Minibinder variants against a chalcone isomerase domain-containing protein from Lentisphaera

The starting design was a 74-residue minibinder that lay with its second and third helices against a chalcone isomerase domain-containing protein from Lentisphaera. All structures and effects on binding were computed, not measured.

Target: MNRFMILIFLSSLVIANEVPNFDQFRVYKNKPYKYFFFKIYDLKILTKNSQKVDYKQDHIFQYTYNRNVDNDDLIKTTMQEWERLQLCKEEHAIKWAEQLKKIWPNIKKDDELMAFFSKDSTHFFHNKKFIGEIKGRIFARTFFQIWLDPNSRMTELHED

Starting design: MTEQEKKEVIKYLELVEKYVEKYKNSNDPEIRKRVRISREGAKYMKEVLKPPKDVEDFRSALEDLKEYAEELLQ

Folding the sequences together gives this model.
Amino acid sequence: MNRFMILIFLSSLVIANEVPNFDQFRVYKNKPYKYFFFKIYDLKILTKNSQKVDYKQDHIFQYTYNRNVDNDDLIKTTMQEWERLQLCKEEHAIKWAEQLKKIWPNIKKDDELMAFFSKDSTHFFHNKKFIGEIKGRIFARTFFQIWLDPNSRMTELHED
Amino acid sequence: MTEQEKKEVIKYLELVEKYVEKYKNSNDPEIRKRVRISREGAKYMKEVLKPPKDVEDFRSALEDLKEYAEELLQ
């Protein structure tokens, strides 16, 4: 009972637990991710200058899902992309996957997942509610490079 | 899965597969990309999404198949 009161109180704070003020951000890219002809999500990338991601400044990845995606599939796909793109060592991937498994929900169609990079930390939101964070610029680069790497499976981000 | 949904799957997969057959030897890079997407998407719909593991997910996939097939008809 007190645990629910603590969670409610934390969600009411006007600190890193609130979604960002979008007025400070501009759309850099807004593209669908498709697996063959199946739409998985739309990804909107927001930056303060409407230009490429710069880990010296805040940025937002906002995913709007077109499909149900379970927590296990979110984690599995993330680890597969980290390995395929050679973005981190396996021991880092395992540690971060364990943290993400506790943070990420099962996604339903039409859900939003947001990753907000600010103050060298990645803050996750599900349908505008804070669900957790992972500190460090190394995690942030490793995570966001899944989409920003030139060899990303999301080729839609790299087409003219 | 309803009988109507089964009929729609067959109908729209046939349209997608006809596109593949018609253009399989094209040298146009954009057409070759579309042939690849059509072939692999149809294969995935038939082999991975059958039988459906999640009815809502299958219906979302069917909507995508239908929309894609209709675009090919333009």

The binder's I37, E40, Y44, M45, L49, A61, D64, L65 and Y68 surrounded the target's aromatic stretch of Y35, F36, F37 and F38. Binder D64 and D54 hydrogen-bonded to the target's K39 backbone and N68, respectively, while binder K33, D57 and E63 formed salt bridges with target E159, R67 and K109. Each variant carried replacements in the binder and was compared with the parent, the best design up to then.

The first variant, E to M at position 40 and D to Q at position 57, ranked level with the parent. M40 lay against target F36 as glutamate had, while Q57 gave up the salt bridge to target R67, suggesting that this charge pair was dispensable.

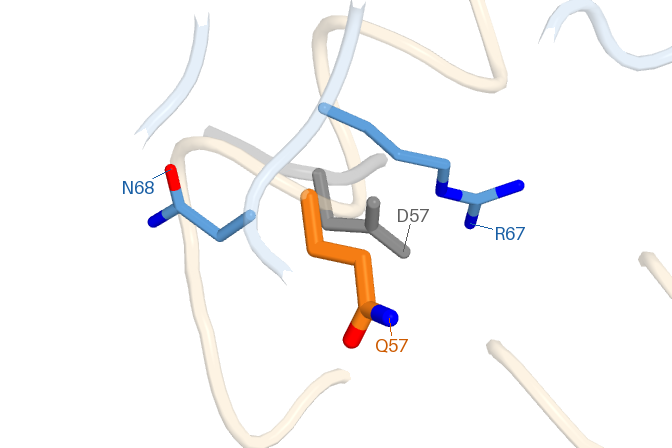
D to Q at position 57 near target R67 and N68, with the old side chain gray, the new one orange and target residues blue. Here and below, any dashes link polar atoms that lie close in one sampled model; the description keeps to bonds found in a majority of the models.

E to K at position 56 with E to G at position 63 was predicted to impair binding greatly. K56 gained a salt bridge to target D70, but those from binder positions 63 and 33 to target K109 and E159 disappeared. Glycine may also have weakened helix 3.

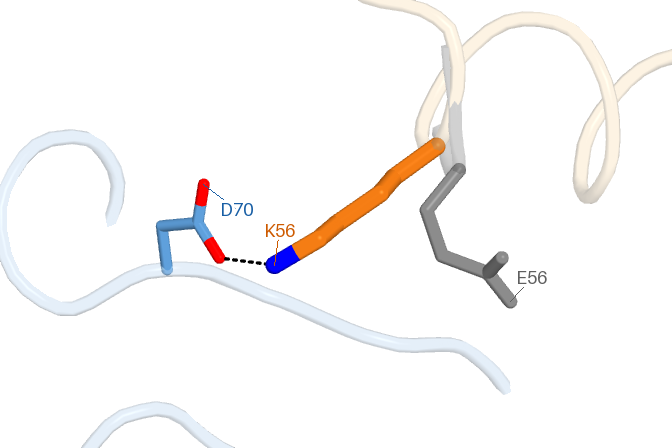
E to K at position 56 with target D70, the old binder laid onto the new pose.

Y to I at position 44 and D to N at position 57 gave a better predicted binder, which became the parent. I44 kept the tyrosine's contacts with target Y35, F36 and F38. N57 traded the salt bridge for packing against target R67 and N68 and a hydrogen bond to the N68 backbone, which a short amide may be well placed to reach.

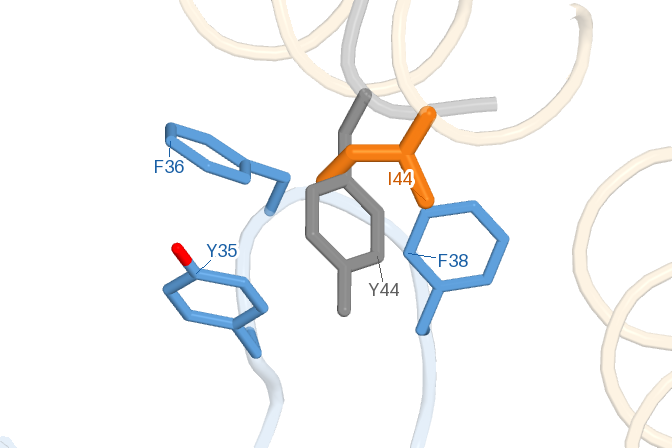
Y to I at position 44 with target Y35, F36 and F38.

With G to S at position 41 and Y to K at position 68, the design ranked far lower. No reliable binding pose emerged. Binder G41 had just grazed target F36, F37 and F38, and Y68 had rested on F37, so crowding or a lost aromatic contact could be responsible.

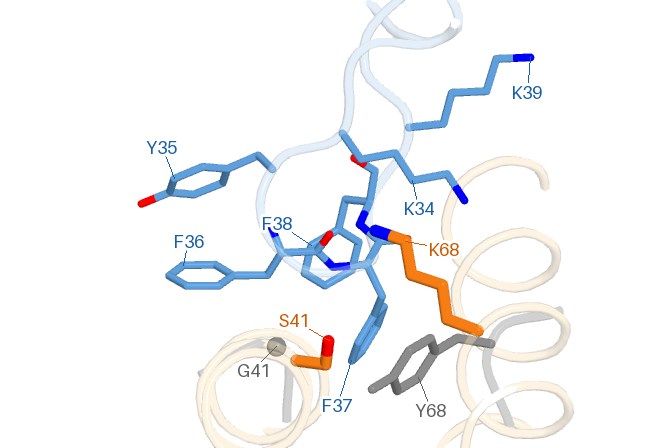
G to S at position 41 and Y to K at position 68, laid onto the parent's pose beside target K34 through K39.

E to Q at position 56 plus A to Y at position 61 was expected to hurt. Q56 packed against target N68, and Y61 touched target F38 as alanine had. The contacts did not explain the decline, though tyrosine may have been too bulky.

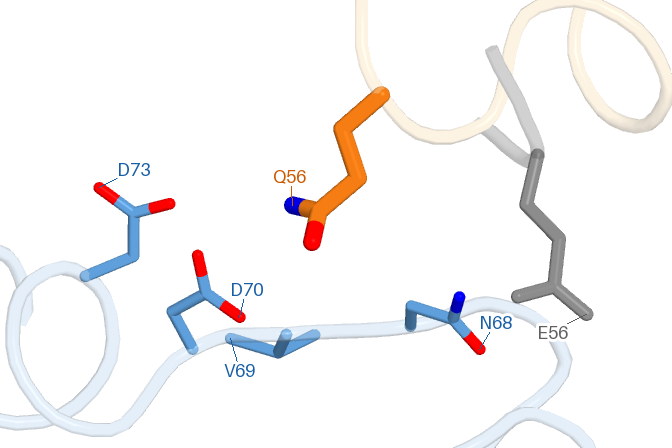
E to Q at position 56 with target N68, V69, D70 and D73, the old binder laid onto the new pose.

I to F at position 37 and G to Y at position 41 made a much poorer predicted binder. The model could not place it with confidence. Larger rings on helix 2 plausibly took up room needed by target F36 and F37.

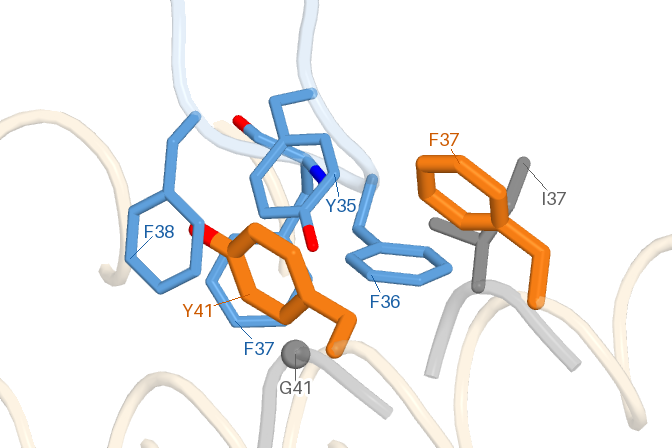
I to F at position 37 and G to Y at position 41, laid onto the parent's pose beside target Y35 through F38.

The variant with E to T at position 40 and N to V at position 57 ranked lower. T40 still met target F36, but V57 only brushed target R67 and N68. Valine's side chain cannot hydrogen-bond, and losing the link to the N68 backbone was a likely cost.

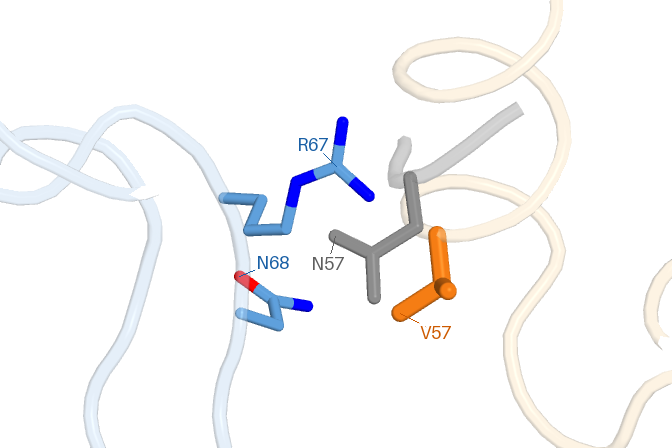
N to V at position 57 with target R67 and N68.

R to Y at position 36 with S to V at position 60 was predicted to improve binding, and both were carried forward. Each turned a glancing contact into packing: binder Y36 on target F36, and V60 on target K109, probably along the lysine's hydrocarbon stem. In this new parent, binder E56 also packed on K109 and hydrogen-bonded to target N68.

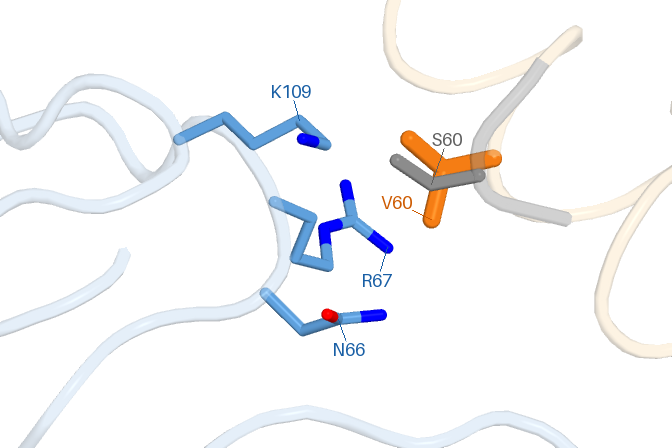
S to V at position 60 with target N66, R67 and K109.

E to D at position 40 and N to F at position 57 were predicted to weaken binding sharply. D40 stayed on target F36, but F57 lost the hold on target N68 and scarcely reached R67. A new salt bridge from binder D64 to R67 evidently did not compensate.

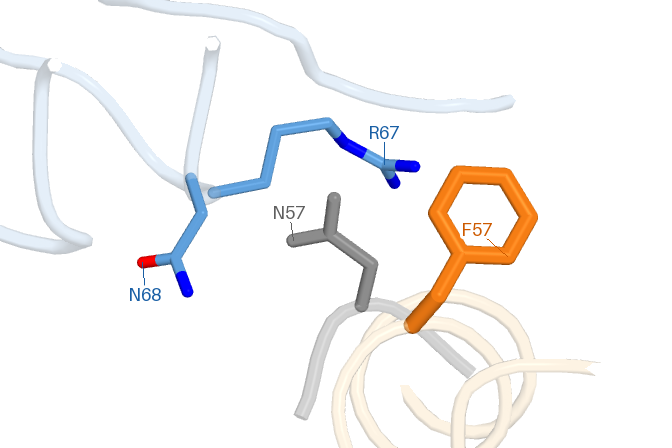
N to F at position 57 with target R67 and N68.

E to D at position 40, now with E to F at position 56, ranked far below the parent. F56 kept the packing on target K109 but lost the hydrogen bond to target N68. Aspartate, shared with the previous variant, may also have contributed, since it favors helices less than glutamate does.

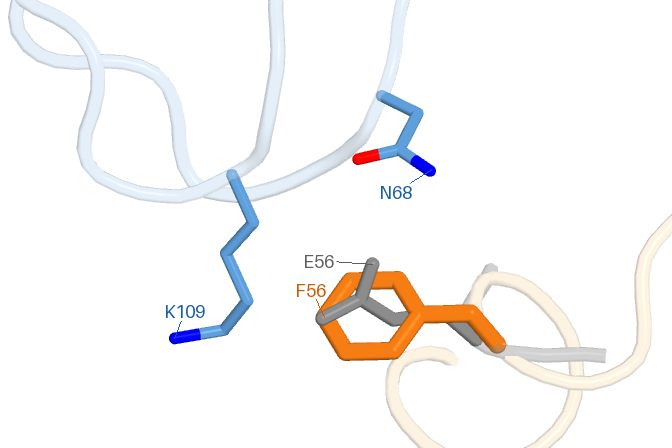
E to F at position 56 with target N68 and K109.

A to K at position 42 and I to K at position 44 left predicted binding essentially unchanged, and the parent stayed. Position 42 remained marginal to target F37. K44 preserved the packing on target Y35, F36 and F38, presumably through its long aliphatic stem.

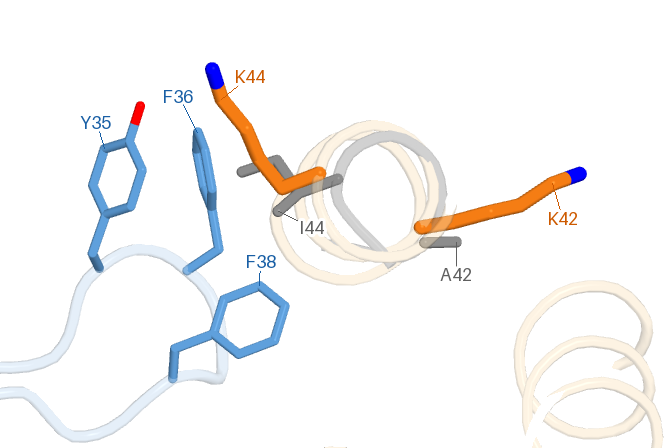
A to K at position 42 and I to K at position 44 with target Y35, F36 and F38.

G to F at position 41 with Y to I at position 68 was expected to hurt badly. There was no dependable pose. Phenylalanine may have crowded the target's aromatic stretch, and isoleucine may have been a poor substitute for the ring against target F37.

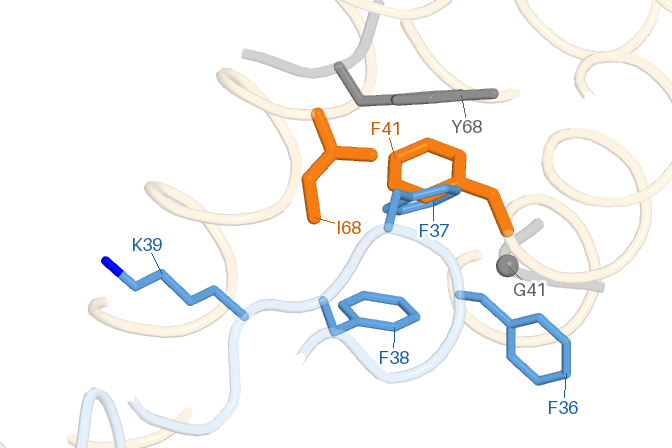
G to F at position 41 and Y to I at position 68, laid onto the parent's pose beside target F36 through K39.

The variant carrying G to S at position 41 and D to E at position 64 was predicted to bind far more weakly. S41 packed on target F37 and F38, and E64 added contacts with target F37, N66 and R67. However, binder E56 came off target K109 and N57 off R67, so the added bulk may have shifted the binder.

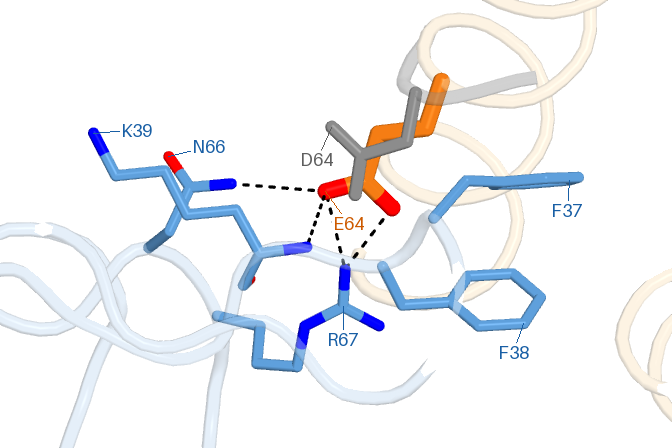
D to E at position 64 with target F37, F38, K39, N66 and R67.

E to Q at position 56 and L to Y at position 65 ranked much lower. Q56 kept the hydrogen bond to target N68 but left K109, while Y65 stayed on target F37, joined by binder M45. Lost charge attraction to K109 or crowding near F37 could account for this.

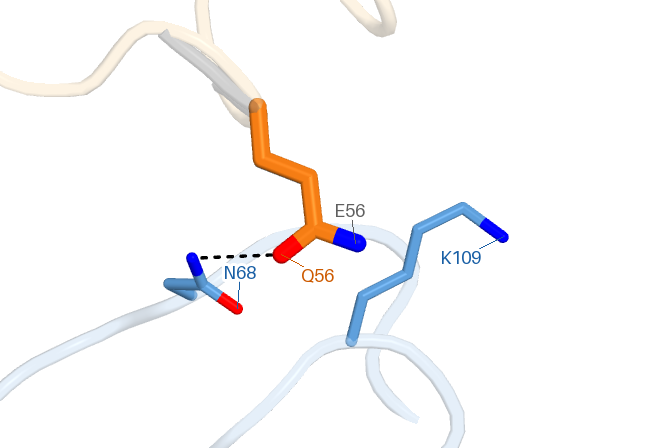
E to Q at position 56 with target N68 and K109.

D to S at position 54 with D to G at position 64 produced a poorer predicted binder. Binder positions 54 and 56 both lost their hydrogen bonds to target N68. G64 neither packed on target F38 nor bonded to the K39 backbone, so polar anchors went at separate sites.

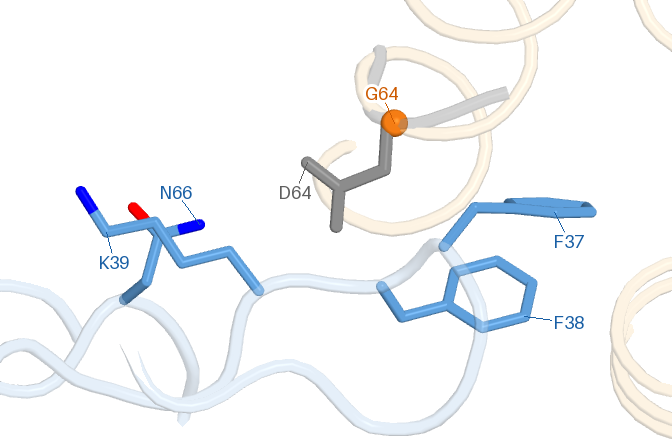
D to G at position 64 with target F37, F38, K39 and N66.

I to L at position 37 and E to N at position 40 ranked about the same as the parent and were not kept. Both residues still packed on target F36, and L37's loss of contact with target F37 appeared tolerable.

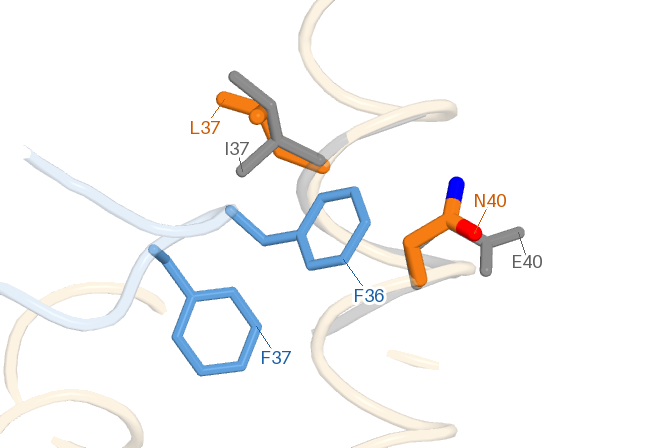
I to L at position 37 and E to N at position 40 with target F36 and F37.

Y to L at position 36 and N to K at position 57 were predicted to impair binding. L36 hardly reached target F36, and K57 made no stable contact, perhaps repelled by target R67. Binder D54 and E56 lost their bonds to target N68, and E56 left K109, although D64 gained packing on target F37.

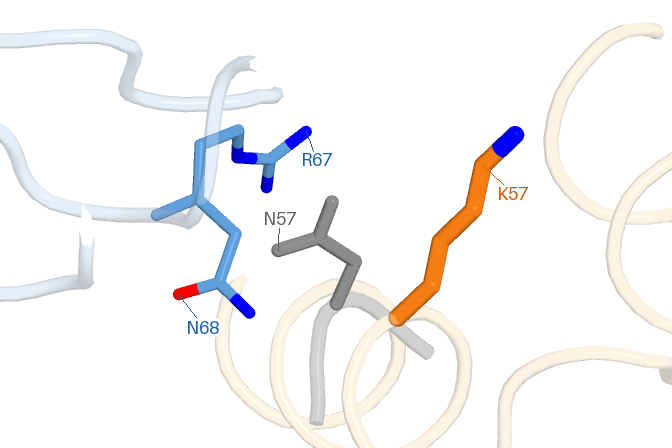
N to K at position 57 with target R67 and N68.

D to K at position 64 with Y to G at position 68 ranked far lower. Its placement was uncertain. The replacements removed the ring against target F37 and put a positive charge near target K39 and R67, either of which could have unseated the binder.

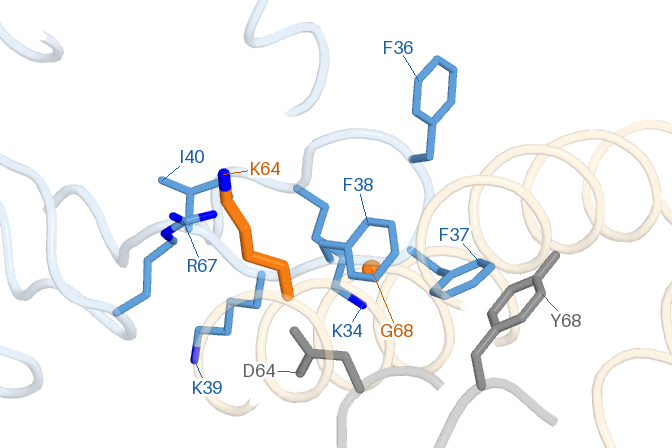
D to K at position 64 and Y to G at position 68, laid onto the parent's pose beside target K34, F36 through I40, and R67.

The best design combined R to Y at position 36, Y to I at position 44, D to N at position 57 and S to V at position 60. It ranked far higher than the start and had a confidently predicted interface.

Final design: MTEQEKKEVIKYLELVEKYVEKYKNSNDPEIRKRVYISREGAKIMKEVLKPPKDVENFRVALEDLKEYAEELLQ

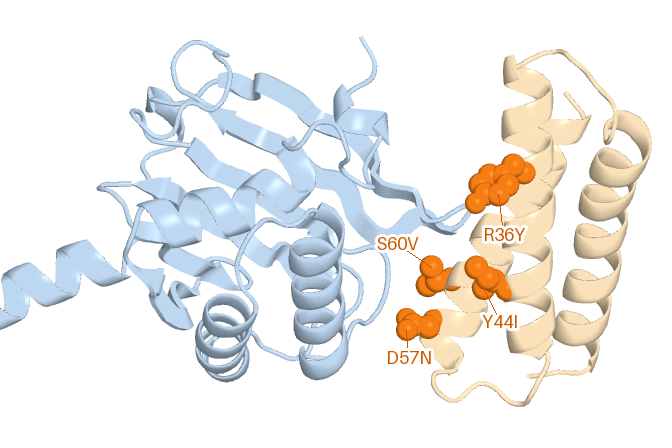
The final complex, with the target pale blue, the binder pale orange and side chains that differ from the start as orange spheres.

Because replacements came in pairs, preferences at single positions are inferences. The predictions favored a close, largely nonpolar fit around the target's Y35 to F38: tyrosines at binder positions 36 and 68, aliphatic side chains at 37, 44, 45 and 65, and little bulk at 41 and 61. Every variant that replaced G41 ranked far lower. Position 44 also accepted lysine, and position 40 accepted methionine or asparagine, though aspartate there looked unfavorable.

On the polar side, the predictions favored binder D54, E56 and N57 hydrogen-bonding to target N68, V60 against target K109, and D64 bonding to the target's K39 backbone. They argued against glycine in helix 3, nonpolar residues or lysine at position 57, and larger side chains that add contacts while disturbing these anchors.